User: What surface does this nanobody cover on its target, a DUF6314 domain-containing protein from Rhodobacterales?

Target: MITLDDFAGMWRLSRHIEDALAGGTARLEGYCRFDRDGEGLLCTEGGTLTVPGQASLSAERRYLWRSDPAGIAVFFDDGRFFHRFDPNAAIPRADHDCAPDAYAVRYDFSGWPLWTAEWRVKGPRKDYVSVSQFSRRRRSPEADDRPCRD

Starting nanobody: EVQLVESGGGLVQPGRSLTLSCAASGFAIKVKRIGWYRQAPGKQRELVAAINRPLQMVADSVKGRFTISRDNAKNSIYLQMNSLRPEDTALYYCAIEAHGELIKTMNDATGYWGQGTQVTVSS

Backbone model:
């Protein structure tokens, strides 16, 4: 059984975005770190965003993860609710309506500790798919001291 | 009706800091992707930093030195520039995107622009 605490710590993040409306792709290579934040976790994603034909960018975003009876609730860093999923469901999924746009996520924890999140976003001005792969950063002695964090 | 007014530029020595301000009127900044761009003489305009909550982005060339922030109550965004270098010399613009398509518009804002504020870093 996967619980919120199982996410704690550092993850390697690889994300691929295909934007059907814009006709392009983007990749992010970096990390996702879950730090203790009261009774929950602060999820910080960071990495290098690469878009063909553009200079590389450093991107960062944060979410709050909280346990509740229905599973894991995810909030934006200003406290607004984002979505909720059950990590132990056969198909962990959620929807988030931000009219006129619809957001849908499917998680796959079957290869734990390797897991994925697939977001599909569709609306009048959006049509993209984002697939994120999370893997444990090996806690090797050589990898313990990263020179730069944020 | 929409206006963006940059301020805070100037002449500074390398290693010093500046804070740029962009005051917006005619719209609420909390609902738009908004950011800072710069253009040095003879170079293409480039994105410096942008905010579209929860996402923040900053150019790799200024990561760790520049920070973007937003104050919704003042309808303003700021660019804190630390450890300034001569290569940061440029005209700095505040801009909003006409479209919310992050990938297509990163290097070219197609919405409204301010007049810009000059930053000159000279030893």
């Amino acid at each position: 059984m996967i619980t919120l605490d199982d996410f704690a710590g550092m993850w390697r993040l690889s994300r691929h975005i295909e934007d059907a409306l814009a006709g392009g792709t983007a990749r992010l290579e970096g990390y996702c770190r879950f730090d203790r934040d009261g009774e929950g976790l602060l999820c910080t994603e960071g990495g290098t965003l690469t878009v063909p034909g553009q200079a590389s960018l450093s991107a960062e975003r944060r979410y709050l993860w909280r346990s509740d009876p229905a599973g894991i609730a995810v909030f934006f860093d200003d406290g607004r609710f984002f979505h909720r999923f059950d990590p132990n469901a056969a198909i962990p999924r959620a929807d988030h309506d931000c009219a006129p746009d619809a957001y849908a996520v499917r998680y796959d924890f079957s290869g734990w500790p390797l897991w994925t999140a697939e977001w599909r976003v569709k609306g009048p001005r959006k049509d993209y798919v984002s697939v994120s792969q999370f893997s444990r950063r090996r806690r090797s002695p050589e990898a313990d001291d990263r020179p730069c964090r944020d | 009706e929409v206006q963006l007014v940059e301020s805070g530029g100037g002449l500074v020595q390398p290693g010093r800091s500046l804070t740029l301000s962009c005051a917006a009127s005619g719209f609420a900044i909390k609902v738009k992707r908004i950011g800072w761009y710069r253009q040095a003489p003879g170079k293409q305009r480039e994105l410096v930093a942008a905010i579209n909550r929860p996402l923040q982005m900053v150019a790799d060339s200024v990561k760790g030195r520049f920070t973007i922030s937003r104050d919704n109550a003042k309808n303003s965004i700021y660019l804190q520039m630390n450890s300034l270098r001569p290569e940061d010399t440029a005209l700095y613009y505040c801009a909003i995107e006409a479209h919310g398509e992050l990938i297509k518009t990163m290097n070219d804002a197609t919405g409204y622009w301010g007049q810009g504020t000059q930053v000159t870093v000279s030893s």

Model: It covers several beta strands and nearby loops, mainly through CDR2 and CDR3. The structures and binding outcomes are all computed, with nothing measured. Numbering is sequential along each chain, and each step modifies the best design so far.

User: What about isoleucine in place of Leu55 and asparagine in place of Lys104?

Model: Leu55 grazes target Ala59, Glu60 and Arg61; Lys104 rests on target Ala22. Predicted affinity is lower. No reliable pose emerges, and neither substitution can be singled out.

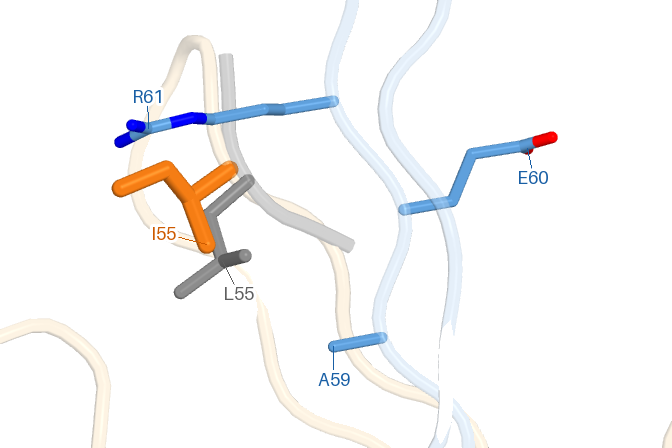
Isoleucine (orange) in place of Leu55 (gray), with target Ala59, Glu60 and Arg61 (blue). In every panel, a dashed line is a polar contact in that particular model; only those that persist from model to model count as bonds in the text.

User: Valine in place of Leu102?

Model: Leu102 has no steady target contact. The substitution is predicted to be neutral and is not kept, although valine meets target Tyr128.

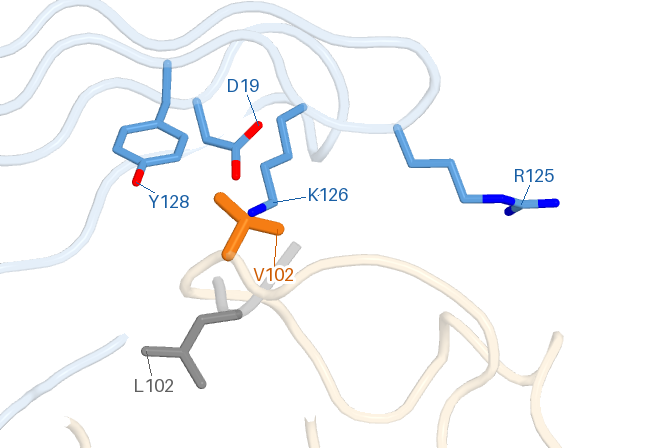
Valine in place of Leu102, with target Asp19 and Tyr128.

User: Arginine in place of Met57 and tryptophan in place of Lys104?

Model: The originals touch target Ala59 and Ala22, respectively. This variant is predicted to bind more weakly, with a pose too uncertain to explain why.

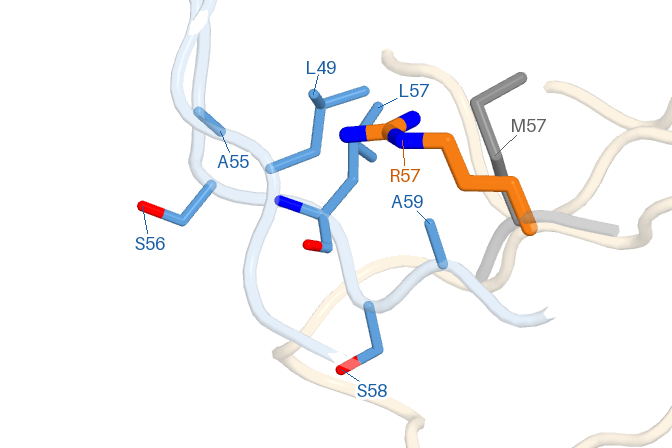
Arginine in place of Met57, overlaid on the earlier pose beside target Leu57 and Ala59.

User: Tryptophan in place of Leu55?

Model: Leu55 only brushes target Ala59 through Arg61. Predicted affinity is about the same, but the pose is doubtful. Leucine stays.

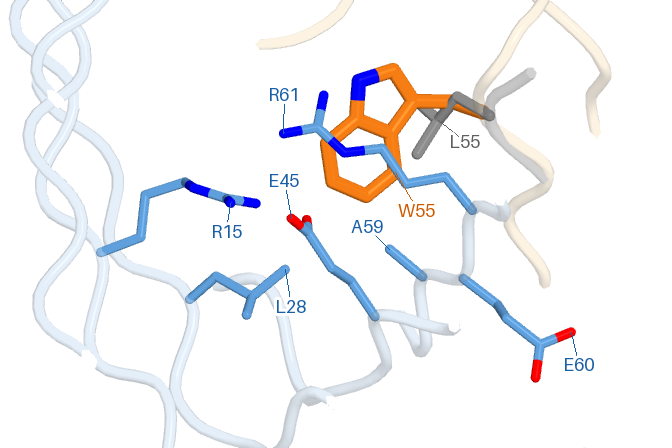
Tryptophan in place of Leu55, with target Ala59, Glu60 and Arg61.

User: Aspartate in place of Pro54 and histidine in place of Asn107?

Model: Pro54 sits against target Arg61, Tyr63 and Phe76; Asn107 touches target Gln54 and makes a backbone hydrogen bond to it. The pair is predicted to be deleterious. No dependable pose shows which contacts suffer.

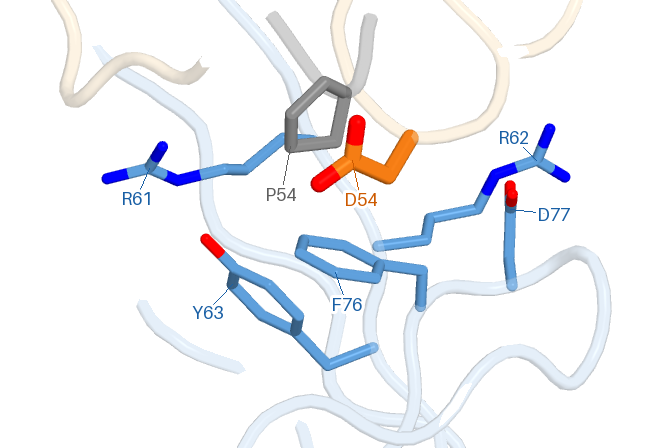
Aspartate in place of Pro54, with target Arg61, Tyr63 and Phe76.

User: Tyrosine in place of Pro54 and leucine in place of Val58?

Model: Pro54 occupies that partly aromatic patch, while Val58 pairs backbones with target Ser58. Predicted affinity is lower, and the nanobody's placement is unclear, leaving the cause open.

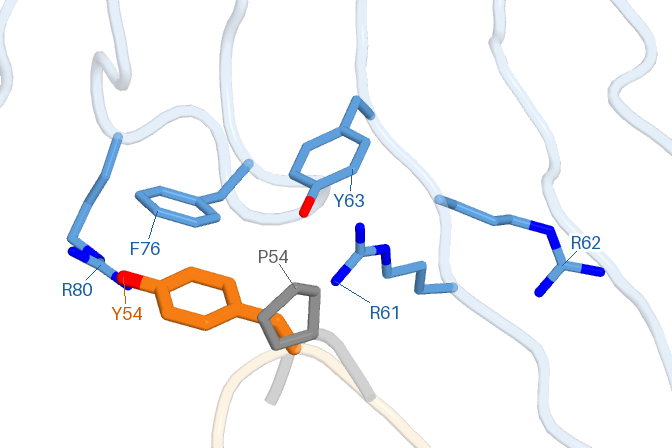
Tyrosine in place of Pro54, overlaid on the earlier pose beside target Tyr63 and Phe76.

User: Serine in place of Glu101?

Model: Glu101 skims target Leu21, Ala22 and Arg125. Predicted affinity is far higher, making this the best design so far. Serine lightly touches target Asp19 and Ala22, and binder Asp60 gains a hydrogen bond to target Ser56. A small, uncharged residue may fit more easily beside the acidic Asp19.

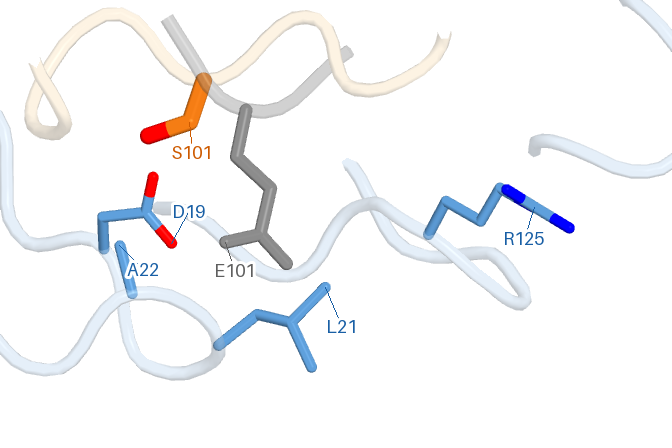
Serine in place of Glu101, with target Asp19, Ala22 and Arg125.

User: Tyrosine in place of Pro54, now alone?

Model: Proline contacts target Arg61, Tyr63 and Phe76. The variant is predicted to bind far more weakly. Of those partners, tyrosine keeps only Phe76, while adding a hydrogen bond to target Arg80. Its ring may be too large to settle into the patch.

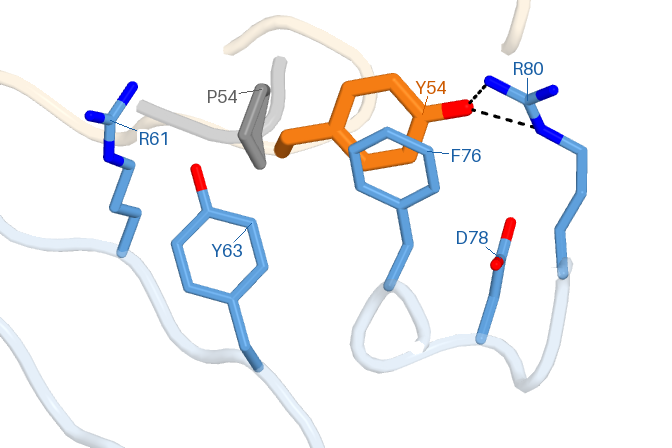
Tyrosine in place of Pro54, with target Phe76 and Arg80.

User: Serine in place of Gln56?

Model: Gln56 pairs backbones with target Glu60. This step is predicted to be deleterious. The pairing survives and binder His99 meets target Arg125, but binder Ile103 loses its backbone hydrogen bond to target Gln54, which may contribute.

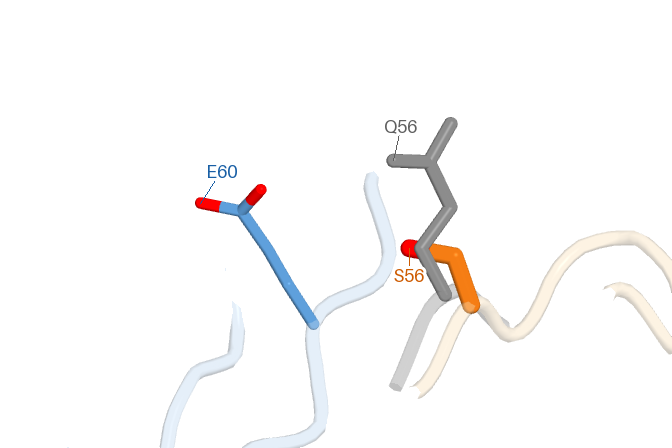
Serine in place of Gln56, with target Glu60.

User: Asparagine in place of Pro54 and lysine in place of Gln56?

Model: Pro54 lies on the aromatic patch, and Gln56 bonds to target Glu60. Predicted affinity is higher, so both substitutions carry forward. Asparagine hydrogen-bonds to the backbone of target Arg62, and lysine preserves the backbone pairing. Binder Arg53 meets target Phe76, while binder Asp60 loses a bond to target Ser56. The compact amide may supply a bond without crowding, though its contribution is not isolated.

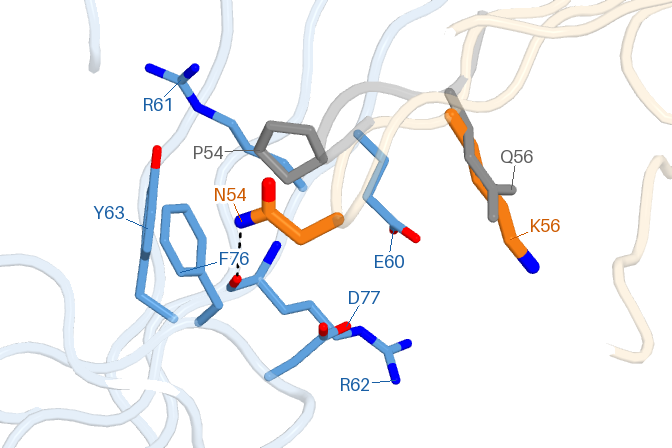
Asparagine in place of Pro54 and lysine in place of Gln56, with target Glu60 and Arg62.

User: Leucine in place of Met57 and tyrosine in place of Val58?

Model: Met57 touches target Ala59; Val58 pairs backbones with target Ser58. The combination is predicted to be beneficial and is kept. Leucine contacts both Leu57 and Ala59 of the target, and tyrosine retains the pairing. Binder Asp60 regains its bond to target Ser56 but loses other contacts along target Ser56 through Ser58. Broader hydrophobic packing might explain the pair's advantage.

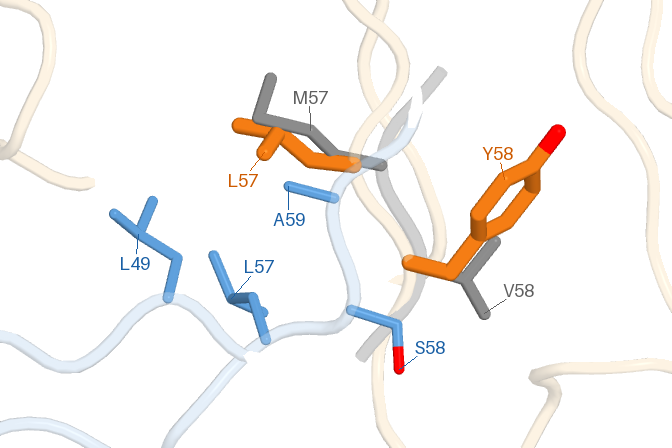
Leucine in place of Met57 and tyrosine in place of Val58, with target Leu57 through Ala59.

User: Glutamate in place of Gly111?

Model: Gly111 lacks a steady target partner. Predicted affinity is essentially unchanged, so glycine stays. Glutamate finds no partner either, and binder Leu102 leaves target Tyr128.

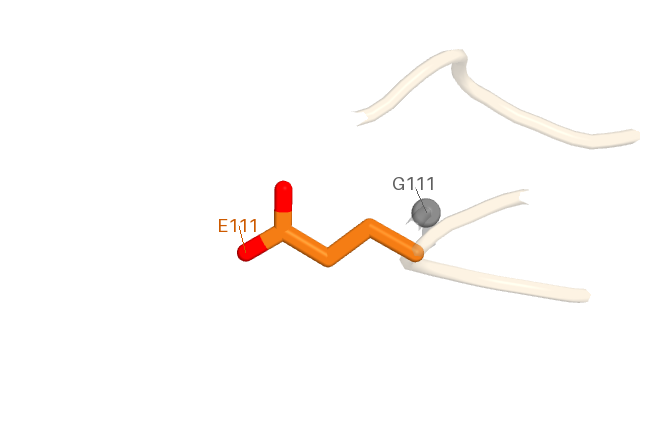
Glutamate in place of Gly111, with no target residue nearby.

User: Arginine in place of Leu102 and glutamate in place of Lys104?

Model: Leu102 now lies against target Ile17 and Tyr128, and Lys104 against target Ala22. The variant is predicted to bind more weakly. Arginine forms a salt bridge with target Asp19; glutamate bridges to target Arg15 and Arg61 and touches Ile17. However, binder Ile103 loses target Ala22, Val51 and Gln54, suggesting that the charge pairs cannot repay the disrupted packing.

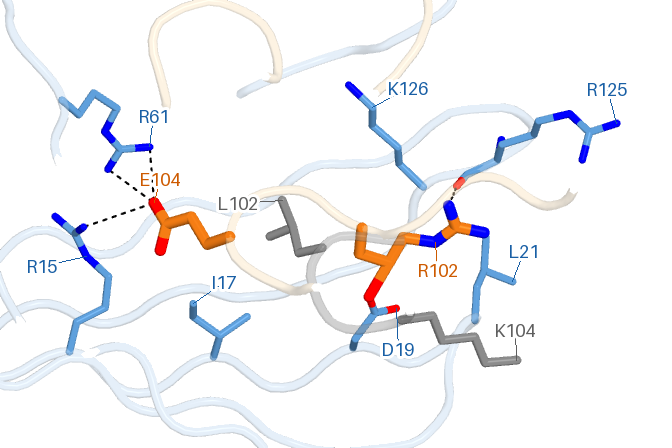
Arginine in place of Leu102 and glutamate in place of Lys104, with target Arg15, Asp19 and Arg61.

User: Tyrosine in place of Lys32 and asparagine in place of Gly100?

Model: Lys32 has no consistent contact; Gly100 pairs backbones with target Arg125. The step is predicted to be neutral and is set aside. Tyrosine finds no partner, while asparagine rests on target Lys126, perhaps an even trade.

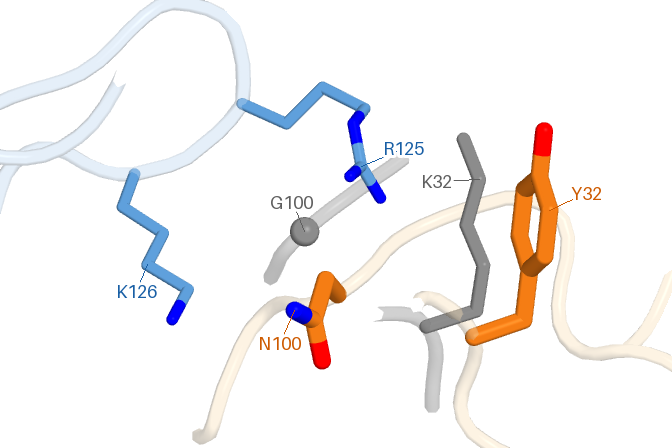
Tyrosine in place of Lys32 and asparagine in place of Gly100, with target Arg125 and Lys126.

User: Leucine in place of Val31?

Model: Val31, in CDR1, makes no lasting target contact. Predicted affinity holds level, probably because leucine makes none either. Valine remains.

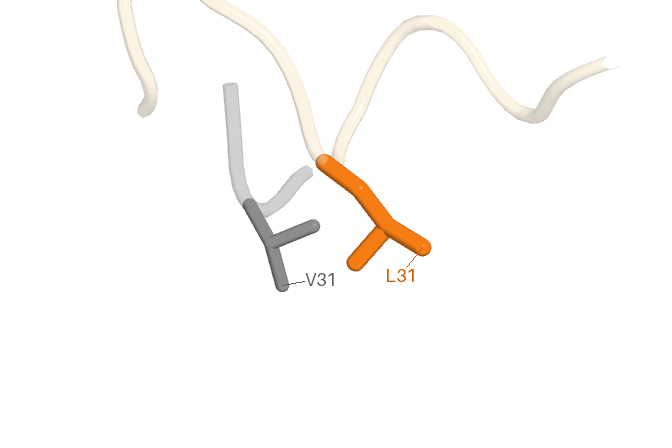
Leucine in place of Val31, with no target residue nearby.

User: Tyrosine in place of Ser101?

Model: Ser101 grazes target Asp19, Ala22 and Arg125. Predicted affinity is far lower. There is no trustworthy pose, but the result suggests little room for bulk here.

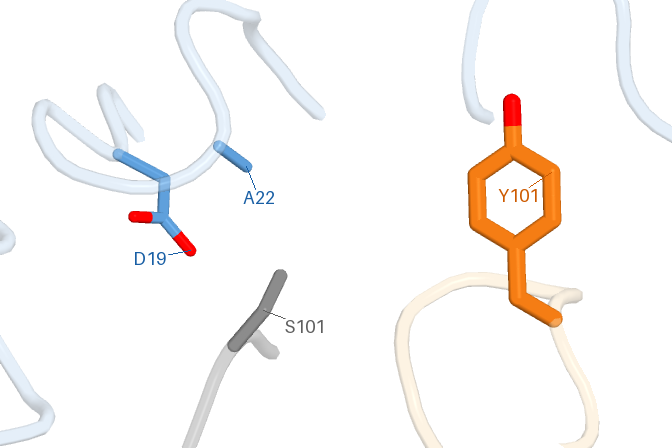
Tyrosine in place of Ser101, overlaid on the earlier pose beside target Asp19 and Ala22.

User: Glycine in place of Asn52 and asparagine in place of Ile103?

Model: Asn52 has no steady partner. Ile103 nestles against target Asp19, Ala22, Gly24, Ala26 and Val51, with a backbone bond to Gln54. Together the substitutions are predicted to be deleterious. Glycine stays out of contact, and the new asparagine keeps only the backbone bond. Binder Leu102 leaves target Tyr128, and binder Lys30 nears the like-charged target Arg80, although binder Asn54 gains a bond to target Tyr63. Lost hydrophobic packing is a plausible cause.

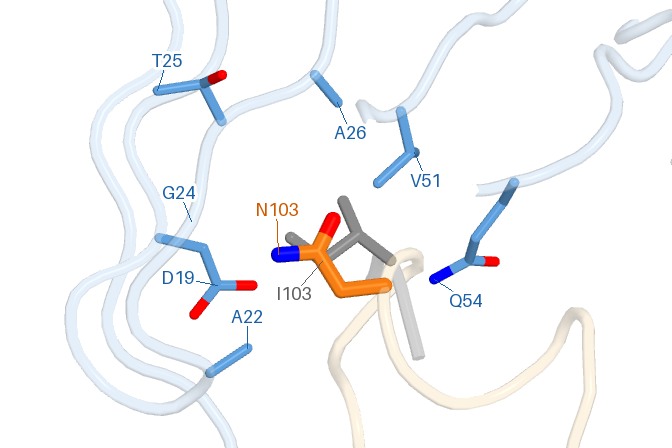
Asparagine in place of Ile103, with target Ala22, Val51 and Gln54.

User: Glycine in place of Arg53 and tyrosine in place of His99?

Model: Arg53 touches target Phe76 and hydrogen-bonds to His96, but sits near the target's positive Arg80. His99 brushes target Arg125. Predicted affinity is similar, and neither substitution is kept. Glycine loses arginine's contacts, and tyrosine still only brushes Arg125. Binder Asp60 bonds to target Ser58, while binder Leu102 leaves target Tyr128. Relieved repulsion may offset the losses.

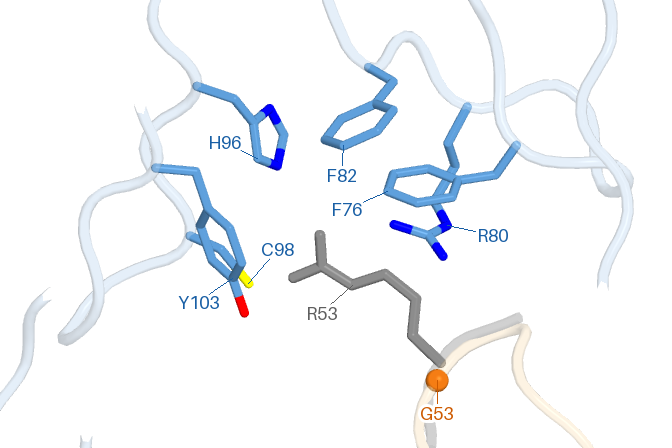
Glycine in place of Arg53, with target Phe76, Arg80 and His96.

User: Which design is best overall?

Model: The one carrying Asn54, Lys56, Leu57, Tyr58 and Ser101. It has a confidently modelled interface and is predicted to bind far more tightly than the start.

Final nanobody: EVQLVESGGGLVQPGRSLTLSCAASGFAIKVKRIGWYRQAPGKQRELVAAINRNLKLYADSVKGRFTISRDNAKNSIYLQMNSLRPEDTALYYCAIEAHGSLIKTMNDATGYWGQGTQVTVSS

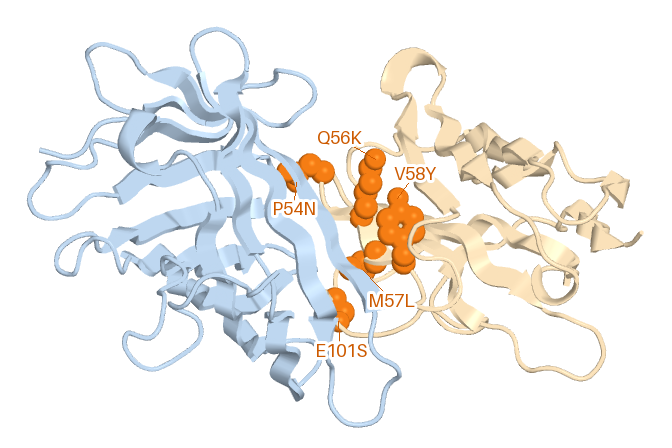
The final complex, with the target pale blue, the binder pale orange and substituted side chains as orange spheres.

User: What does this target want from a binder?

Model: The predictions favor a CDR2 whose positions 56 and 58 pair backbones with target Glu60 and Ser58. Around that pairing, they favor compact Asn54 at the aromatic patch and hydrophobic Leu57 against target Leu57 and Ala59, though these gains are shared with binder Lys56 and Tyr58, respectively.

In CDR3, they favor a small, uncharged residue at 101 and hydrophobic ones at 102 and 103, especially Ile103 against target Ala22, Ala26 and Val51. They disfavor bulky tyrosine at 54 or 101, glutamate at 101, and trading CDR3's packing for polar side chains, even ones that form salt bridges.